Biochemist: The target is ribosome-binding factor A from Bacillota: MNIERVNSELQKRITDILRNDINDPRMDSLGIITIMEVQASSDLDNCKVYISVYGGEAKGNDAIKILQSMSNYIRKLLFERMKIRKVPFLTFHLDNTLDYVSKISSLIDETNKNKK

The starting nanobody, numbered sequentially along its chain, is: QVQLVESGGGSVQAGGSLRLSCAASGSLSSGSIMGWFRQAPGKEREGVAALSLATGRTYYANSVKGRFTVSLDNAKNTVYLQMNSLKPEDTALYYCAALQFLRGSRGRGIGKIYWGQGTQVTVSA

In silico complex, binder last:
């Protein structure tokens, strides 16, 4: 099994699920969610999902708590949709790459605000 | 599906210049942002410069302001990073990135990031 291919597929599927398949209103507090990276372990027991959030009321670790509370539901959907023998348990982690470039985040906000 | 191919890295003496290129294949929405990140050995990846495809606005890290310029060639779907007055501390692996925004259910905003493979820049004293 090619772990890079699994990571790519997991990133794609988790993005789609966050985009369209979660009705929990707490998602509205997260603003724009970006999956920066996915790292599944070689045994597929665990998968680290690195997340950036911007423009929402929930910040930092509070945003991660919200996402983590949905991890079992997300994993259930991954199991139904992916054709792999094992779906890893998910842990969500902040990625501070976009925090270092807060001006990039501000540019995103200005661009999207004017399109409303 | 977007693929990013960087080029233009290399070795140069301090005070010199390099121009990095990032060619994007596939479709990026007009709300996308393209940018450059870099990572030196033993350090965290940091943002260098970015450009909005929608507005043409640019942003720079404080450490590179006045020395680096990001620009877009729409016809070639290519973003450039002109790096002038290079310093040894600019030595790093430089990554192109594209941040695409998607709308989901109930207007939910989702970012999707694409990374290039990276191009090495080495600045000798």
């Amino acid at each position: 099994m090619n772990i890079e291919r699994v990571n790519s597929e997991l990133q794609k599927r988790i993005t789609d699920i966050l985009r369209n398949d979660i009705n929990d209103p707490r998602m509205d507090s997260l603003g724009i969610i970006t999956i920066m990276e996915v790292q599944a372990s070689s045994d597929l027991d665990n998968c680290k999902v690195y997340i950036s959030v911007y423009g929402g009321e929930a910040k930092g670790n509070d945003a991660i708590k919200i996402l983590q509370s949905m991890s079992n539901y997300i994993r259930k959907l991954l199991f139904e949709r992916m054709k792999i023998r094992k779906v890893p348990f998910l842990t969500f982690h902040l990625d501070n790459t976009l925090d270092y470039v807060s001006k990039i985040s501000s540019l995103i906000d200005e661009t999207n605000k004017n399109k409303k | 599906q977007v693929q990013l191919v960087e080029s233009g890295g290399g070795s140069v003496q301090a005070g010199g210049s390099l121009r990095l290129s990032c060619a994007a294949s596939g479709s990026l929405s007009s709300g996308s942002i393209m940018g450059w990140f870099r990572q030196a050995p033993g350090k965290e990846r940091e943002g260098v410069a970015a450009l909005s495809l929608a507005t043409g606005r640019t942003y720079y890290a404080n450490s590179v302001k006045g020395r680096f310029t990001v620009s877009l060639d729409n016809a070639k779907n290519t973003v450039y990073l002109q790096m002038n007055s290079l310093k040894p501390e600019d030595t790093a692996l430089y990554y192109c990135a594209a941040l695409q925004f998607l709308r989901g259910s109930r207007g939910r905003g989702i970012g999707k990031i694409y990374w290039g493979q990276g191009t090495q820049v080495t600045v000798s004293a």

Structural biologist: Every structure and outcome here is computed, with no measurement behind it.

Biochemist: True or false: Tyr59Trp with Gly111Glu would cost the nanobody some predicted binding.

Structural biologist: True, predicted binding falls sharply. In CDR2, Trp59 rests against target Lys103, Ile104 and Leu107, where tyrosine made only glancing contact. In CDR3, Glu111 keeps glycine's backbone pairing with target Ile33, extends it to Ile35 and hydrogen-bonds to Thr34. These gains don't explain the loss, though a charge beside target Ile32 may be costly.

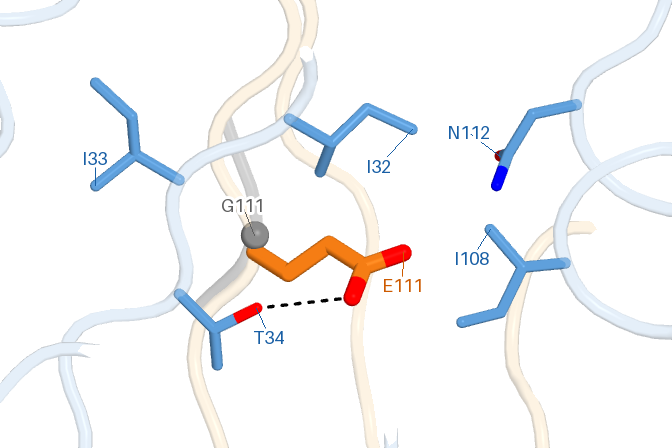
Gly111Glu near target Ile32, Ile33 and Thr34, with the old side chain gray, the new one orange and target residues blue. Throughout, dashed lines are the polar contacts of just the one model drawn; only those that persist from model to model count as bonds in the text.

Biochemist: How does predicted affinity change with Ala50Phe?

Structural biologist: It holds steady. The CDR2 alanine only grazes target Ile104, while phenylalanine settles against it. The ring apparently fits without adding much, so the starting sequence remains the working design.

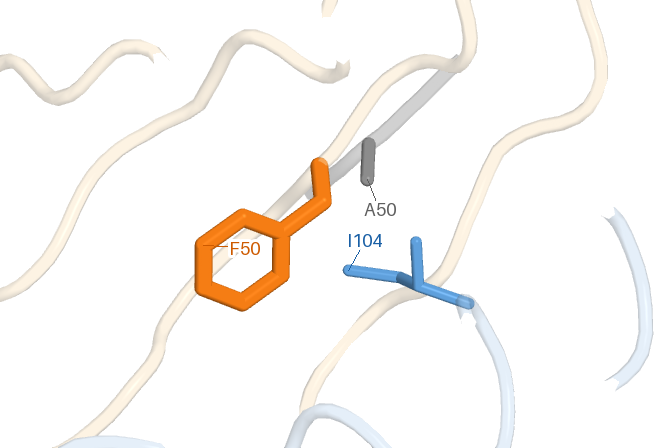
Ala50Phe beside target Ile104.

Biochemist: Give me a call on Phe101Tyr with Gly104Ser, both in CDR3: keep, cut or indifferent?

Structural biologist: Cut; predicted binding worsens. Tyr101 touches target Ile32 and Ile108 just as phenylalanine did, and Ser104 makes firmer contact with target Arg19. However, the nanobody's Ser105 loses its backbone hydrogen bonds to target Arg19 and Asn20. That may be the cost, but I can't assign it to either mutation.

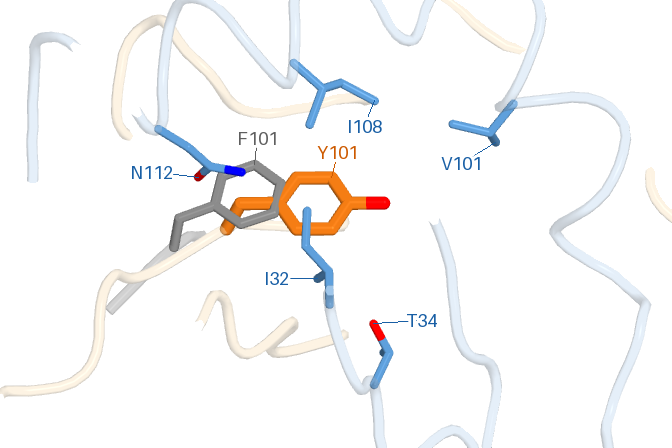
Phe101Tyr near target Ile32, Ile108 and Asn112.

Biochemist: Would Gly109Leu cost any predicted binding?

Structural biologist: No, it is retained. This CDR3 position trades a backbone bond to target Ile33 for side-chain contact with Ile32 and Asn112. The nanobody's Gly111 gains pairing with target Ile35, while its Ser105 loses pairing with Arg19. The changes seem to cancel.

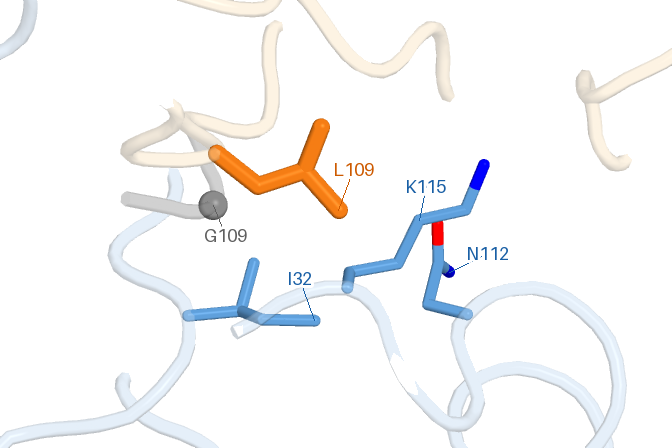
Gly109Leu near target Ile32, Asn112 and Lys115.

Biochemist: Describe the change in predicted affinity from Tyr59Met with Phe101Tyr.

Structural biologist: There is essentially none. Met59 lies against target Lys103 and Ile104. Tyr101 keeps the ring's hydrophobic contacts and hydrogen-bonds to target Ser105. Tyrosine therefore looks tolerable here, at least alongside Met59, but neither mutation is carried forward.

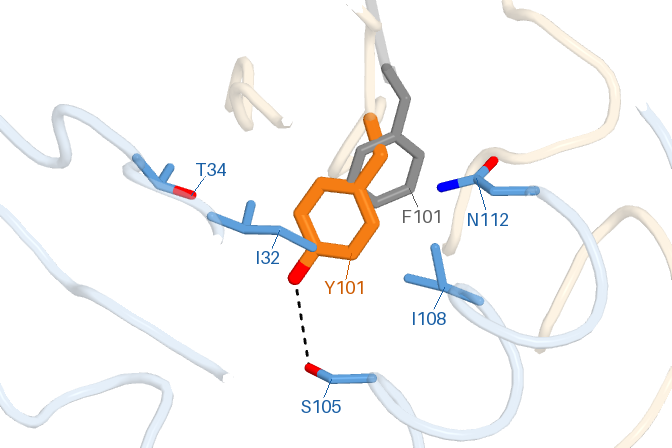
Phe101Tyr near target Ile32, Ser105 and Ile108.

Biochemist: Keep, cut or indifferent on Gly31Val with Arg57Lys?

Structural biologist: Cut; binding is predicted to weaken. In CDR1, Gly31 brushed target Thr111 and Lys115, whereas valine finds no stable partner. In CDR2, Lys57 touches target Leu107 but lacks arginine's salt bridge to Glu110. Either change could be responsible.

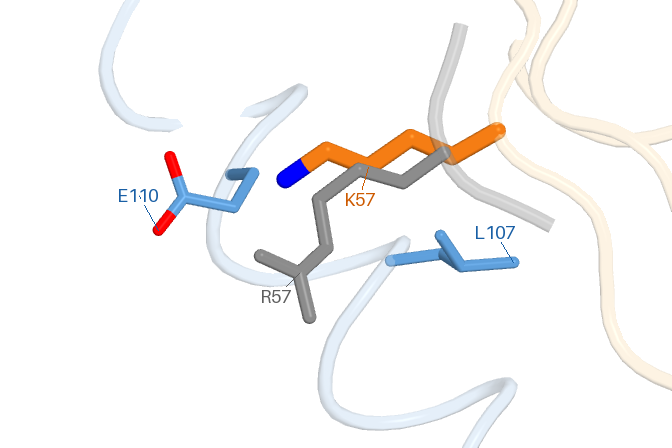
Arg57Lys near target Leu107 and Glu110.

Biochemist: True or false: Arg103Tyr with Gly109Ile would lower predicted binding.

Structural biologist: False; predicted binding improves, and this mutant becomes the working design. Tyr103 in CDR3 keeps the backbone bond to target Arg19, hydrogen-bonds to Asn112 and leans on Lys115. Ile109 gives up glycine's bond to target Ile33 but meets Ile32, Asn112 and Lys116. Together they plausibly secure the target's C-terminal end, where lysines may prefer a neutral ring to arginine. The nanobody's Ser52 also gains a bond to target Thr111, and its Gly111 pairs with Ile35.

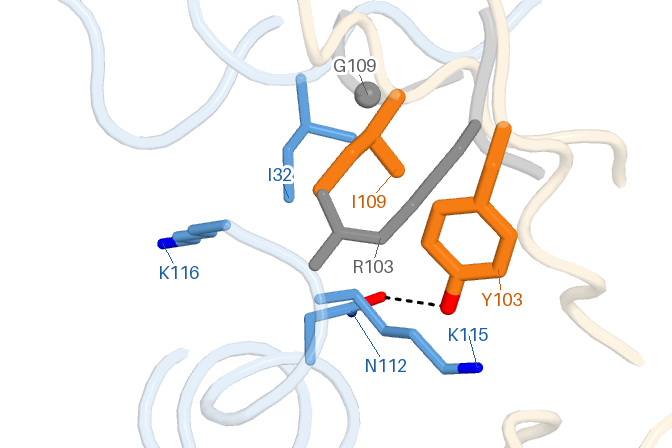
Gly109Ile and Arg103Tyr near target Ile32, Asn112, Lys115 and Lys116.

Biochemist: What happens to predicted affinity with Ser105Gln and Ile113Arg in CDR3?

Structural biologist: It stays level, so the working design stands. Gln105 keeps serine's backbone bonds and reaches on to target Ile22 and Asn23. Arg113 still touches target Met36, adding backbone pairing with Ile35 and a salt bridge to Asp95. New polar contacts may only repay the cost of shedding water.

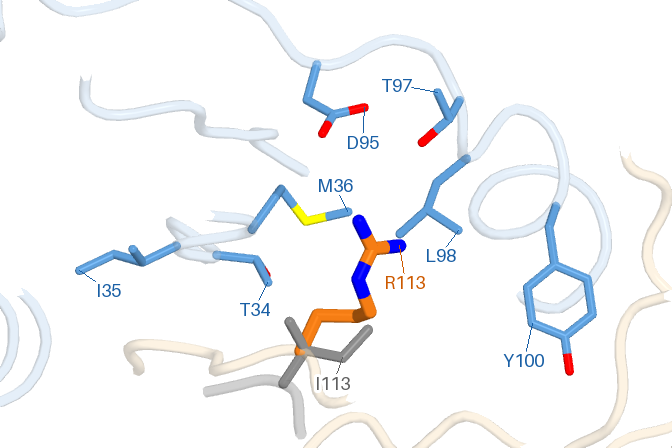
Ile113Arg near target Ile35, Met36 and Asp95.

Biochemist: Your call on Tyr103Asn with Ile109Val?

Structural biologist: Indifferent; predicted binding is flat. Asn103 keeps the contacts with target Arg19 and Lys115, and Val109 still meets Ile32, but both lose Asn112, and valine misses Lys116. That suggests those outer contacts are dispensable. Tyr103 and Ile109 stay.

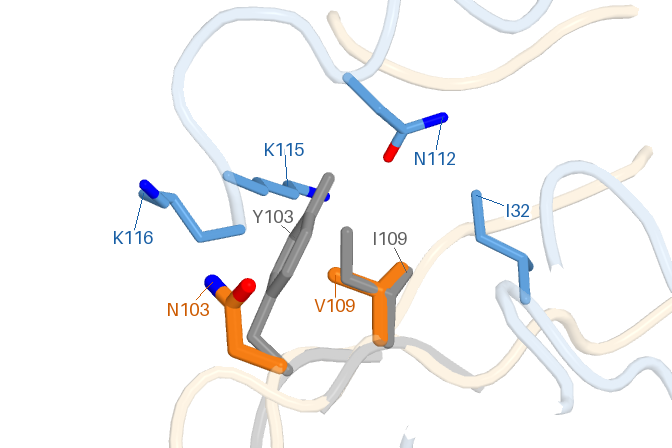
Ile109Val and Tyr103Asn near target Ile32, Asn112, Lys115 and Lys116.

Biochemist: True or false: Ser52Arg with Ile110Glu would cost predicted binding.

Structural biologist: True, the predicted loss is large, and the mutant has no reliable modelled position on the target. Previously, Ser52 in CDR2 hydrogen-bonded to target Thr111, and Ile110 in CDR3 nestled among target Thr15, Leu18, Arg19 and Ile33. Burying a carboxylate in that largely hydrophobic spot is my suspect, but a bulky Arg52 could also contribute.

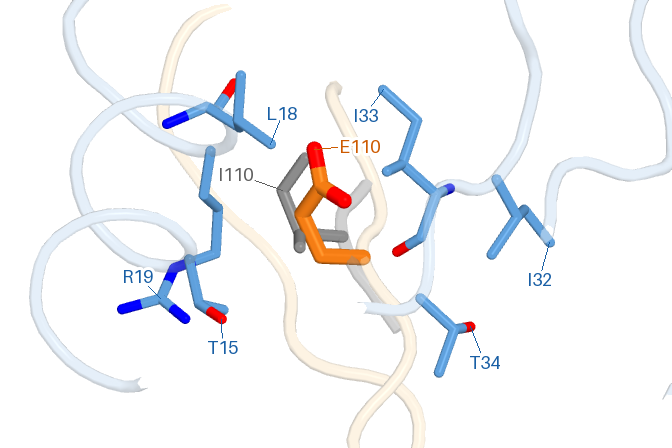
Ile110Glu near target Thr15, Leu18, Arg19 and Ile33.

Biochemist: Describe the change in predicted affinity from Ile113Met.

Structural biologist: It rises greatly, giving a new working design. Methionine keeps isoleucine's contact with target Met36, and its backbone now bonds to Gln11 and pairs with Ile35. The nanobody's Lys112 also meets target Gln11. An unbranched, flexible side chain may let the backbone settle against the target's strand. Arg113 made that pairing too without a net gain, so being uncharged may also matter.

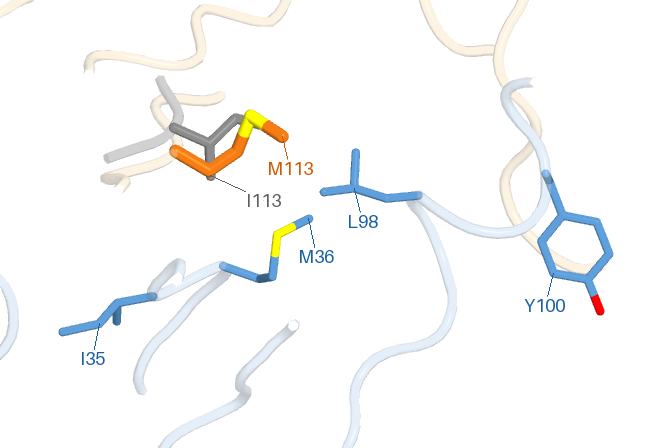
Ile113Met near target Ile35, Met36, Leu98 and Tyr100.

Biochemist: Keep, cut or indifferent on Arg106Tyr with Gly111Met, both in CDR3?

Structural biologist: Cut; predicted binding declines. Tyr106 reaches target Asn23, where arginine had no lasting contact. Met111 preserves the backbone pairing and touches target Ile32, Thr34 and Ile108. But the nanobody's Phe101 loses target Ile32, its Tyr103 loses the bond to Asn112, and its Ser52 the bond to Thr111. A side chain at 111 may displace its neighbours, though neither substitution there comes alone.

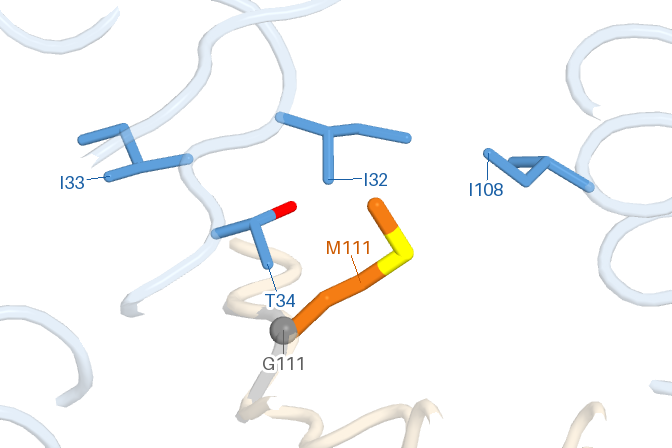
Gly111Met near target Ile32, Ile33, Thr34 and Ile108.

Biochemist: Would Ser52Ile with Gly104Ser cost predicted binding?

Structural biologist: No, it improves, and both join the working design. Ile52 exchanges the hydrogen bond to target Thr111 for contact with Leu107 and Glu110, and the nanobody's Ala50 now meets Leu107 too. Ser104 rests on target Arg19, which glycine only skimmed. Covering the helix's leucine is a plausible benefit, particularly as Ser104 also appears in an earlier, poorer mutant, but the effects aren't separated.

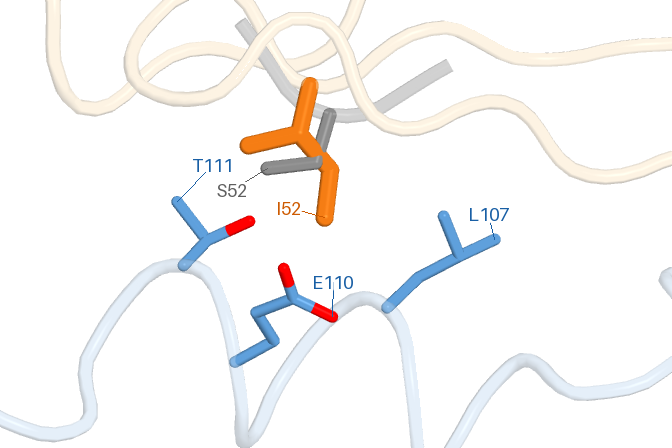
Ser52Ile near target Leu107, Glu110 and Thr111.

Biochemist: How does predicted affinity respond to Ile33His with Ala50Phe?

Structural biologist: It falls. In CDR1, His33 keeps target Leu107 but loses Thr111, while Phe50 meets target Val101 instead of Leu107. The framework also loosens: Phe37 leaves target Val101, and Glu44 and Gly47 leave Tyr100. Ala50Phe alone is neutral in the starting design, so I suspect the more polar histidine, or crowding now that Ile52 is present.

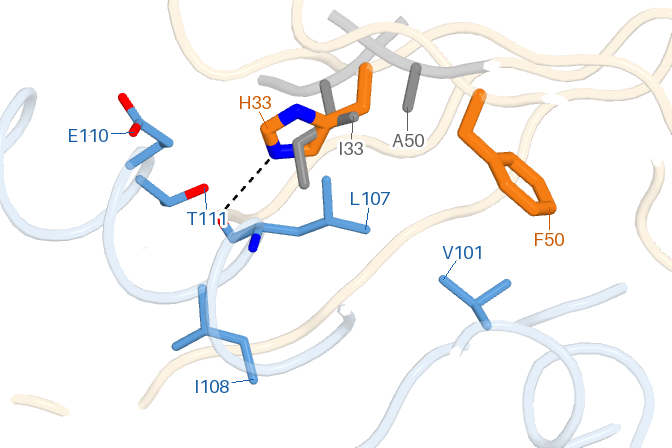
Ile33His and Ala50Phe near target Val101, Leu107 and Thr111.

Biochemist: Give me a call on Arg57Ile.

Structural biologist: Indifferent; predicted binding is about the same, and arginine stays. Isoleucine still touches target Glu110 but cannot form the salt bridge, and the nanobody's Tyr59 loses its bond to that glutamate. The bridge seems to be worth little, or is offset by Ile52 gaining contact with target Thr111.

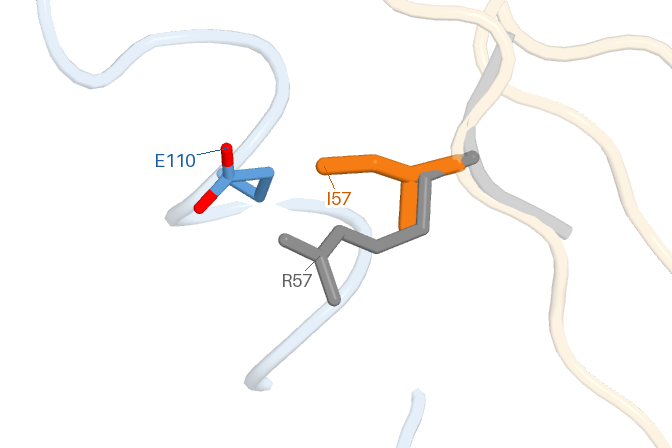
Arg57Ile beside target Glu110.

Biochemist: True or false: Arg57Lys with Tyr59Asp would cost predicted binding.

Structural biologist: False; it is retained. Lys57 touches target Glu110 without a salt bridge and hydrogen-bonds to Ser106. Asp59 keeps target Lys103 and Leu107 and gains Ser102, but loses Ser106 and the bond to Glu110. This part of CDR2 appears forgiving, and the working design is unchanged.

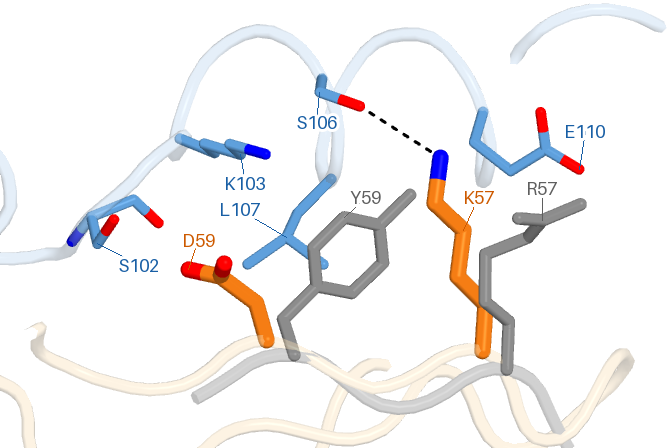
Tyr59Asp and Arg57Lys near target Ser102, Lys103, Ser106, Leu107 and Glu110.

Biochemist: Which design comes out best overall?

Structural biologist: The one carrying Ser52Ile, Arg103Tyr, Gly104Ser, Gly109Ile and Ile113Met. It is predicted to bind far better than the start, with a confidently modelled interface: QVQLVESGGGSVQAGGSLRLSCAASGSLSSGSIMGWFRQAPGKEREGVAALILATGRTYYANSVKGRFTVSLDNAKNTVYLQMNSLKPEDTALYYCAALQFLYSSRGRIIGKMYWGQGTQVTVSA

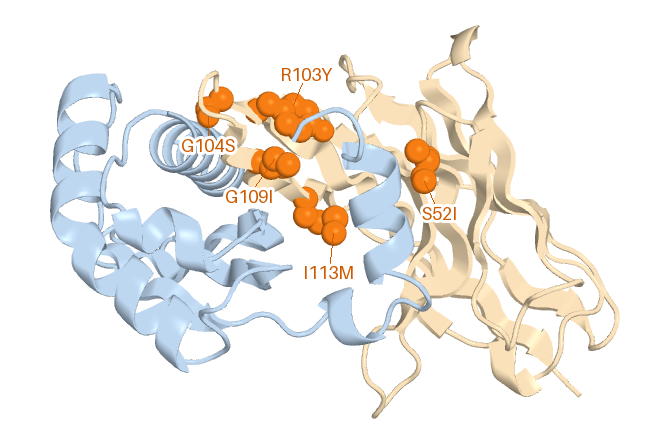
The final complex, with the target pale blue, the nanobody pale orange and side chains differing from the start as orange spheres.

Biochemist: So what does this target want from a binder?

Structural biologist: The predictions favor a CDR3 that pairs its backbone with the target's strand at Ile33 and Ile35, using glycine at nanobody position 111 and methionine at 113, the clearest single gain. Around that, they favor hydrophobic side chains: Ile110 against target Leu18 and Ile33, and Phe101 and Ile109 against target Ile32. Tyr103 reaches target Lys115, though asparagine there with valine at 109 does about as well.

Along the target's C-terminal helix, they favor the nanobody's Ile33, Ala50 and Ile52 covering Leu107, with framework contacts to target Tyr100 and Val101 intact. Nanobody positions 57 and 59 tolerate several chemistries.

The changes to avoid, all seen only in paired mutations, are charge at nanobody position 110, bulk at 111, arginine at 52 and histidine at 33. Extra contacts alone are a poor guide, since several mutants add them with no predicted gain.